# Shaping a nanobody against a clostridial copper chaperone

The target is a copper chaperone from Clostridia: MKISIKINNLNKSTDVTTIRNILTNEEGIVACEISKAKKEVQIVYDNLTISSEDIINLIEMAGYMIES

The starting nanobody, numbered sequentially along its chain: EVKLVESGGGLVQPGGSLRLSCAASGFTFPFFKMGWYRQTPGKQRDLVADILPNETTNYGDSVKGRFTISRDNTKNTVYLQMNSLKPEDTAVYYCAATGFSSHAGEYWGQGTQVTVSS

Co-folded model of the target and the binder:
Amino acid sequence: MKISIKINNLNKSTDVTTIRNILTNEEGIVACEISKAKKEVQIVYDNLTISSEDIINLIEMAGYMIES
Amino acid sequence: EVKLVESGGGLVQPGGSLRLSCAASGFTFPFFKMGWYRQTPGKQRDLVADILPNETTNYGDSVKGRFTISRDNTKNTVYLQMNSLKPEDTAVYYCAATGFSSHAGEYWGQGTQVTVSS
Repeated sequence: MKISIKINNLNKSTDVTTIRNILTNEEGIVACEISKAKKEVQIVYDNLTISSEDIINLIEMAGYMIES
Repeated sequence: EVKLVESGGGLVQPGGSLRLSCAASGFTFPFFKMGWYRQTPGKQRDLVADILPNETTNYGDSVKGRFTISRDNTKNTVYLQMNSLKPEDTAVYYCAATGFSSHAGEYWGQGTQVTVSS
């Protein structure tokens, strides 16, 4: 499964590191690509292990604002 | 074993300053929301300040502009700088950690006493 998430406050290189670390620390995340320029995270995940709602919650709980 | 150890409390005069520290171990600190809460006898714990993994901060109304929360993810430590202290700031101050997803959980320290008195 693949999801693309826009993040309004993805502004700093430390945000890229924070988001990458949070995602790669979770079971079920296969790959992620983070673009500061596009304010976008593309995530490949195993939907039997982790849901897209869980991924969204992780990013929001870290202090990021997801564009609907 | 998760541990949160507060330090830096004590007795201080009104208008004075204190800096609280909370040393954390037993969990992946950078992925946790960290916070300071305070409690006076007979009352529930009130949020003083919290700080998210991306360092976004939130403050209780009564401490805005006087207190500053910060974190050092390399030292697994959260700080509370308390300036312009008032008698109503007298309380036991607790460090707390809140995890997410596979790290879900809420952990509390033992507390440190802060007393503001002439």

All structures and binding effects here are computed, so experiments might tell a different story.

## The CDR2 loop

Round 1 changes P to M at position 53 of the binder, where the proline rests against the target's A62. The predicted effect on binding is neutral, so the starting design remains the parent, the best sequence so far and the base for the next substitution. Methionine also touches A62, while the binder's neighboring N54 stops packing against it. The longer side chain seems to gain no new partner.

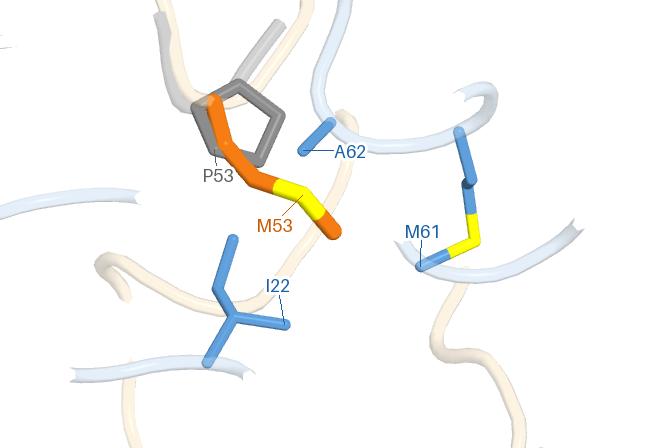
P to M at position 53, with the old side chain in gray, the new one in orange, and target residues I22, M61 and A62 in blue. Each close-up shows one of several predicted models, with close polar atoms joined by dashes; the text counts only contacts that most of the models share.

Round 2 changes N to D at position 54. This asparagine lies against the target's A62, G63 and Y64, hydrogen bonding to the G63 backbone while its own backbone pairs with that of A62. After the substitution, the binder is predicted to hold the target more loosely than the parent does. The variant cannot be placed reliably, but aspartate lacks the amide that can donate a hydrogen bond, which may contribute.

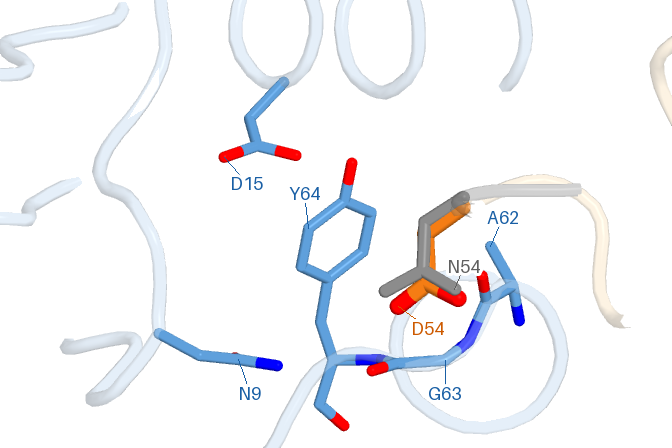
N to D at position 54, laid onto the parent's pose near target A62, G63 and Y64.

## CDR3 and the helix around target L58

Round 3 changes S to V at position 101, where serine hydrogen bonds to the target's E26 and touches its L58. The mutant should bind more avidly than the parent, according to the prediction, and becomes the new parent. Valine gives up the hydrogen bond and nestles against target residues E26, D54 and L58. Extra nonpolar surface beside the leucine probably outweighs the lost polar contact.

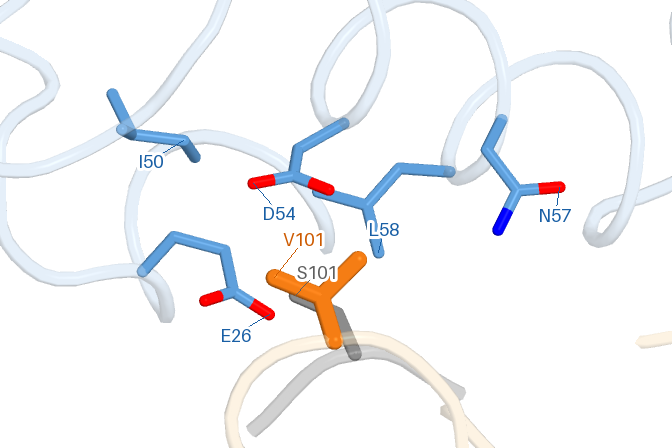
S to V at position 101, with target E26, D54 and L58.

Round 4 changes F to W at position 100, whose ring leans on the target's M61. The sequence containing tryptophan is expected to bind about as tightly as the parent, so F100 stays. The larger ring meets the same methionine and nothing else, suggesting that phenylalanine already covers the useful surface.

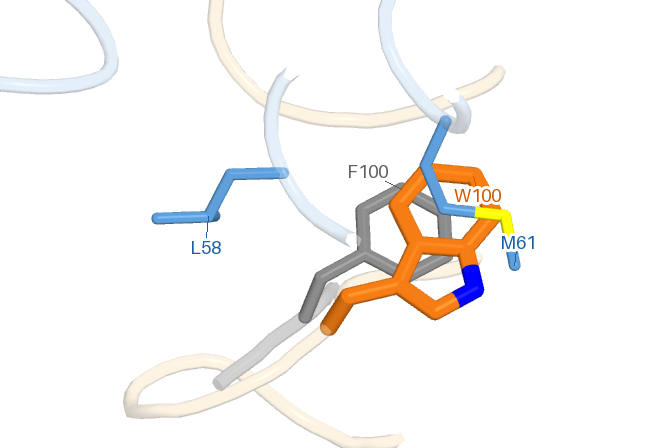
F to W at position 100, beside target L58 and M61.

## CDR2 and the helix end at target A62

Round 5 changes L to E at position 52, a leucine that touches the target's A62 in the current parent. The computed effect on binding is strongly detrimental, and leucine is kept. No dependable bound structure emerges. A plausible cost is pressing a carboxylate, which prefers water, against an alanine methyl group.

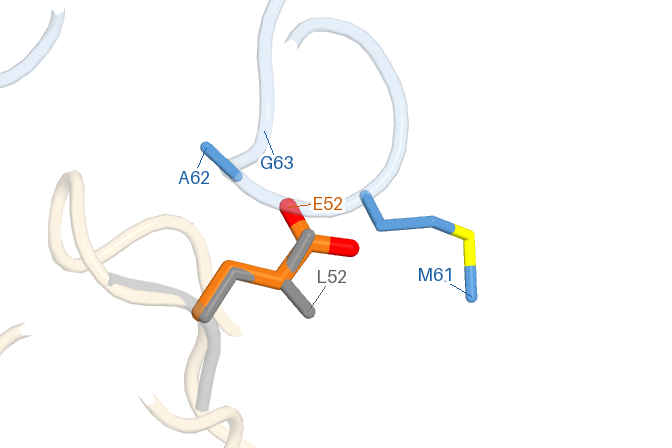
L to E at position 52, near target M61, A62 and G63.

Round 6 changes N to D at position 54 again, now with V101 present. The asparagine has the same hydrogen bonds to target A62 and G63 and the same packing out to Y64. After this substitution, the binder's modelled hold is far looser than the parent's. Its placement is again uncertain, and the improved CDR3 apparently cannot compensate.

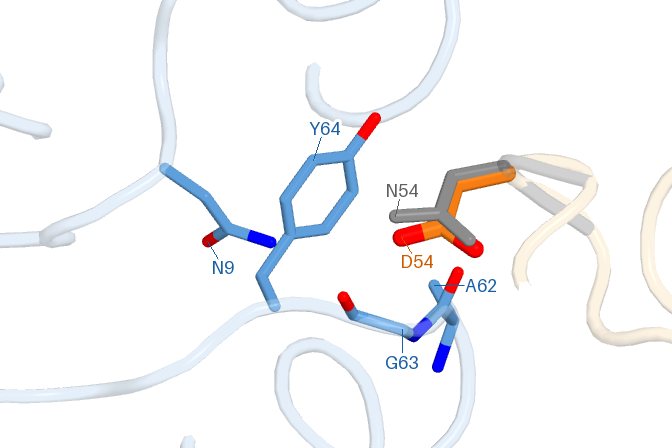
N to D at position 54, overlaid on the parent's pose with target N9, A62, G63 and Y64.

Round 7 changes N to I at position 54, putting a hydrocarbon where the amide meets the target's G63 backbone. The mutant is predicted to bind far less avidly than the parent. There is no trustworthy pose to inspect, but isoleucine is uncharged, so negative charge is unlikely to be the only way to upset this site.

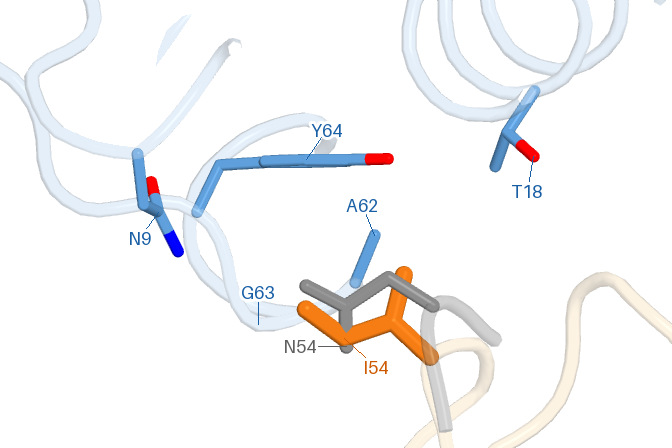
N to I at position 54, with target T18, A62, G63 and Y64.

Round 8 changes N to E at position 54, replacing the residue that lies along target A62, G63 and Y64 with a longer, acidic one. The sequence containing glutamate is computed to bind much more loosely, and N54 stays. Its bound arrangement is unresolved. Like aspartate, glutamate has no side-chain donor to offer a backbone carbonyl, and extra reach presumably cannot make up for that.

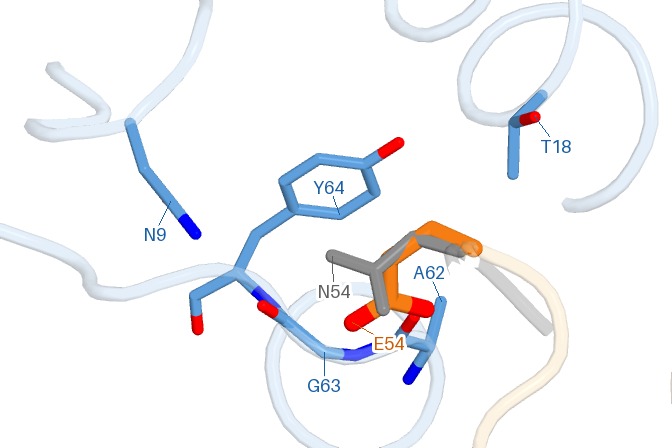
N to E at position 54, placed on the parent's pose beside target A62, G63 and Y64.

## CDR3 and the loop at target E26

Round 9 changes S to R at position 102, where serine hydrogen bonds to the target's E26. The predicted effect on binding is detrimental. Arginine bonds instead to the backbone of target E27 and T49 and lies against I50, while the binder's V101 loses its contact with E26. A positive charge looks attractive near glutamates, but this long side chain seems to disturb more than it adds.

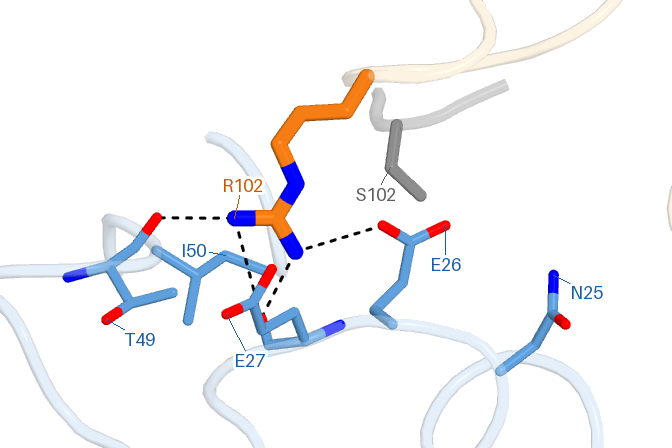
S to R at position 102, with target E26, E27, T49 and I50.

Round 10 changes S to D at position 102, exchanging the hydroxyl that meets target E26 for a carboxylate. With aspartate in place, the binder is expected to hold on more loosely than the parent. The new residue touches target E26 and E27 and makes backbone-mediated hydrogen bonds with both, and the binder's H103 gains a bond to E26. However, aspartate sits close to both negative charges, and repulsion probably outweighs those gains.

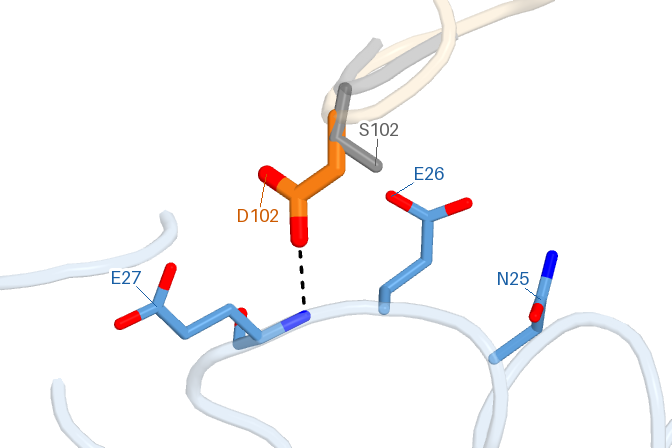
S to D at position 102, beside target N25, E26 and E27.

## Polar contacts in CDR2 and CDR3

Round 11 changes N to V at position 54, the asparagine hydrogen bonded to target A62 and G63. In the prediction, the mutant binds far less avidly than the parent. It has no reliable pose, though the result fits the idea that a branched hydrocarbon, even a compact one, cannot stand in for the amide.

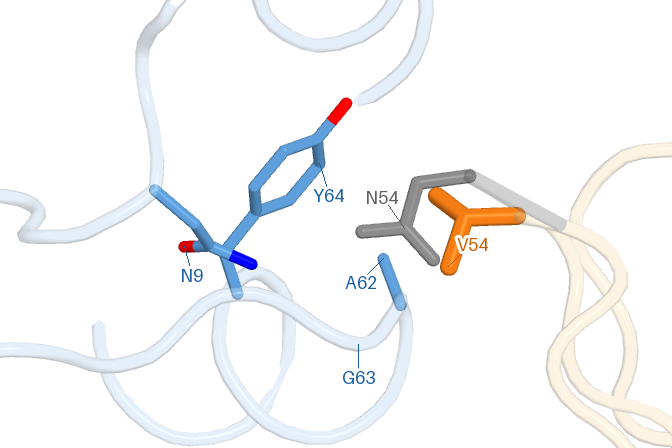
N to V at position 54, near target N9, A62, G63 and Y64.

Round 12 changes S to N at position 102, offering target E26 a different neutral partner in place of serine. The sequence containing asparagine is predicted to bind more loosely, so S102 stays. Asparagine still hydrogen bonds to E26 and also packs against it, so the contacts do not explain the loss. All the replacements tried here are larger than serine, which hints that size matters.

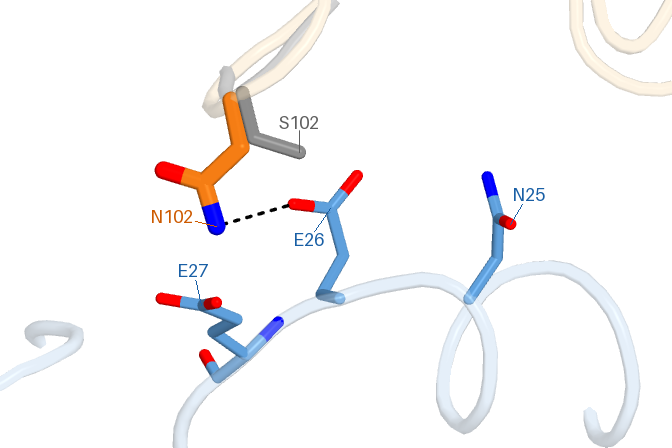
S to N at position 102, with target N25, E26 and E27.

## Binder position 53 and the target helices

Round 13 changes P to I at position 53, where proline contacts only the target's A62. The modelled effect on binding is favorable, and I53 joins V101 in the new parent. Isoleucine keeps the A62 contact and also reaches target I22, which methionine does not do in round 1. Bridging these nonpolar residues likely accounts for the gain.

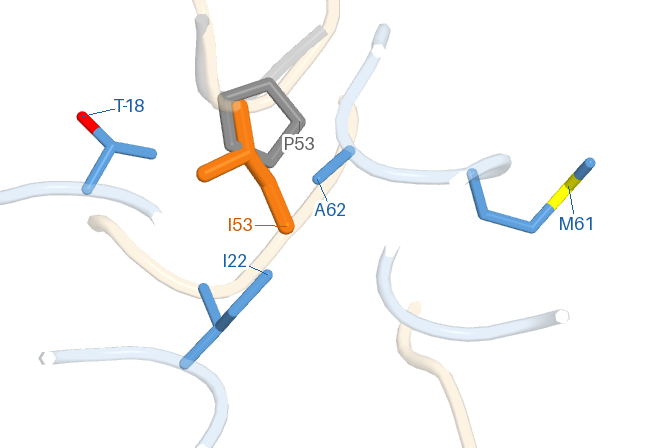
P to I at position 53, among target T18, I22, M61 and A62.

Round 14 changes I to L at position 53, moving the branch point of the side chain that spans target I22 and A62. After the swap, the binder's predicted grip is looser than the parent's. Leucine touches A62 and adds a backbone-to-backbone hydrogen bond with it, but misses I22. Since the two residues are isomers, shape is the likely difference.

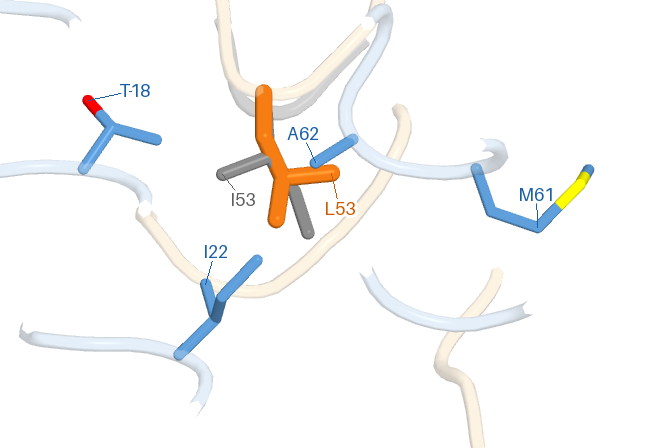
I to L at position 53, with target T18, I22, M61 and A62.

Round 15 changes I to T at position 53, giving the residue between target I22 and A62 a shorter, polar side chain with the same branch point. The mutant is expected to bind much less avidly than the parent. Threonine reaches only A62, and the binder's N54 no longer packs on that alanine. Branching alone appears insufficient without nonpolar reach.

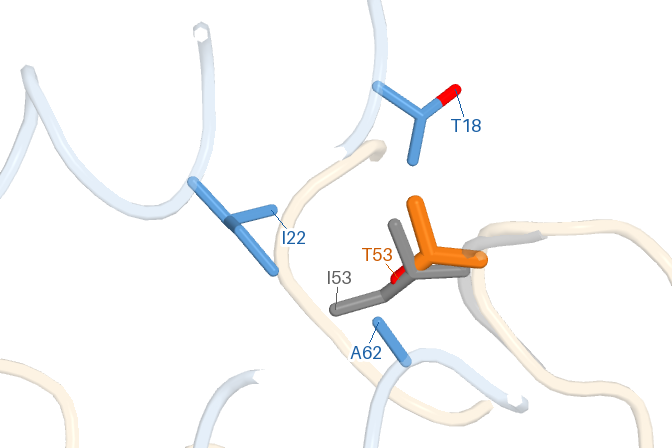
I to T at position 53, near target T18, I22 and A62.

Round 16 changes I to F at position 53, bringing an aromatic ring to the contact with target I22 and A62. The sequence containing phenylalanine is computed to bind far more loosely, and I53 is retained. The ring may be too bulky for the space, though without a credible bound structure this remains a guess.

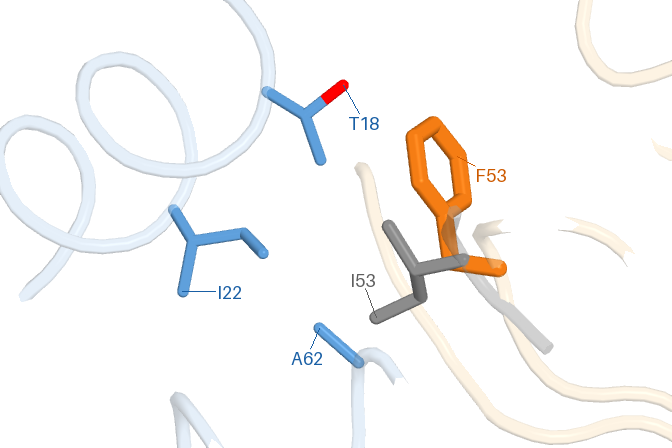
I to F at position 53, beside target T18, I22 and A62.

## CDR1 and the helix around target I22

Round 17 changes F to L at position 31, where the ring lies across the target's N21, I22 and N25. The predicted effect on binding is favorable, and L31 is carried into the parent. Leucine keeps I22 and N25 but leaves N21, while the binder's H103 goes from hydrogen bonding with N25 to packing against it. The contacts offer no clear explanation, though a smaller side chain may sit more comfortably on this helix.

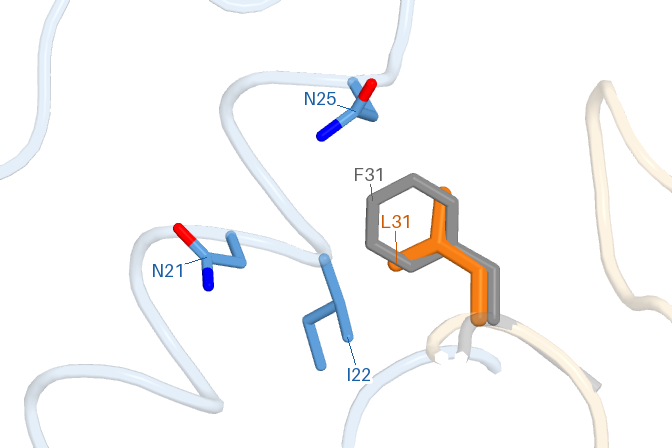
F to L at position 31, with target N21, I22 and N25.

## CDR2 and the backbone at target G63

Round 18 changes N to Q at position 54, adding a methylene to the amide side chain that sits against target A62, G63 and Y64. After this substitution, the binder is predicted to hold on far more loosely than the parent, so N54 stays. Glutamine reproduces the packing and the hydrogen bonds, leaving the drop unexplained by contacts. Perhaps the longer chain makes them only at a cost in strain or lost flexibility.

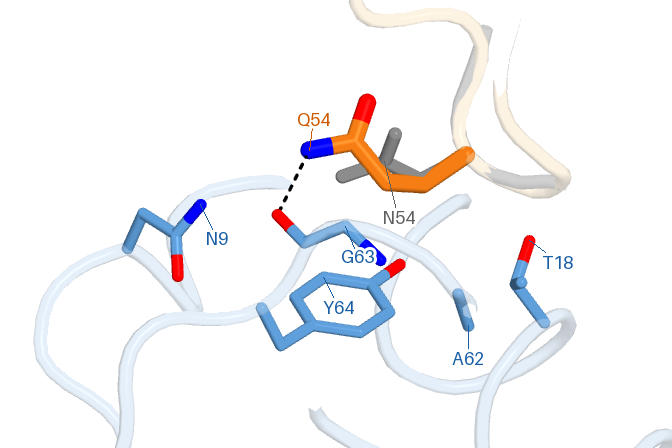
N to Q at position 54, near target A62, G63 and Y64.

## The whole interface

The best design of the series combines F to L at position 31, P to I at position 53 and S to V at position 101. It is predicted to bind far better than the starting nanobody, and its interface is modelled with confidence.

Its sequence is: EVKLVESGGGLVQPGGSLRLSCAASGFTFPLFKMGWYRQTPGKQRDLVADILINETTNYGDSVKGRFTISRDNTKNTVYLQMNSLKPEDTAVYYCAATGFVSHAGEYWGQGTQVTVSS

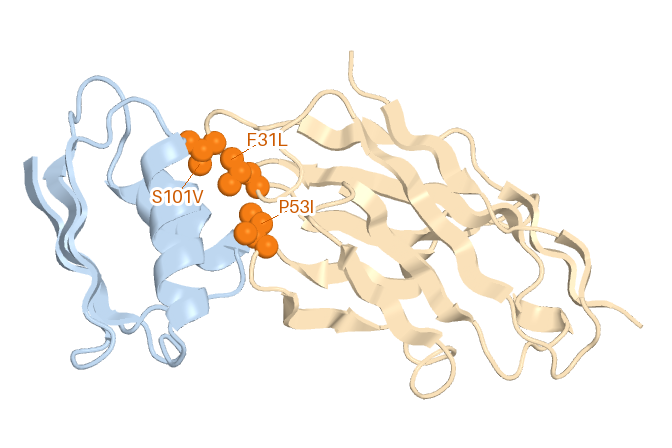
The final complex, with the target in pale blue, the binder in pale orange, and the side chains that differ from the start as orange spheres.

The predictions favor medium-sized aliphatic side chains against this target's helices: binder L31 on target I22 and N25, binder L52 on target A62 and G63, binder I53 between target I22 and A62, and binder V101 beside target L58. At binder position 100, phenylalanine and tryptophan serve about equally against target M61.

They also favor short, neutral hydrogen-bonding residues at the polar sites. Binder N54, which engages the target backbone at A62 and G63, outranks every replacement tried, even glutamine. Binder S102 is the preferred partner for target E26.

The changes to avoid, by the same predictions, are acidic residues at binder positions 52, 54 and 102, branched hydrocarbons or a longer amide at 54, and larger side chains at 102. At position 53, leucine falls short of isoleucine, and polar threonine and bulky phenylalanine fall far short.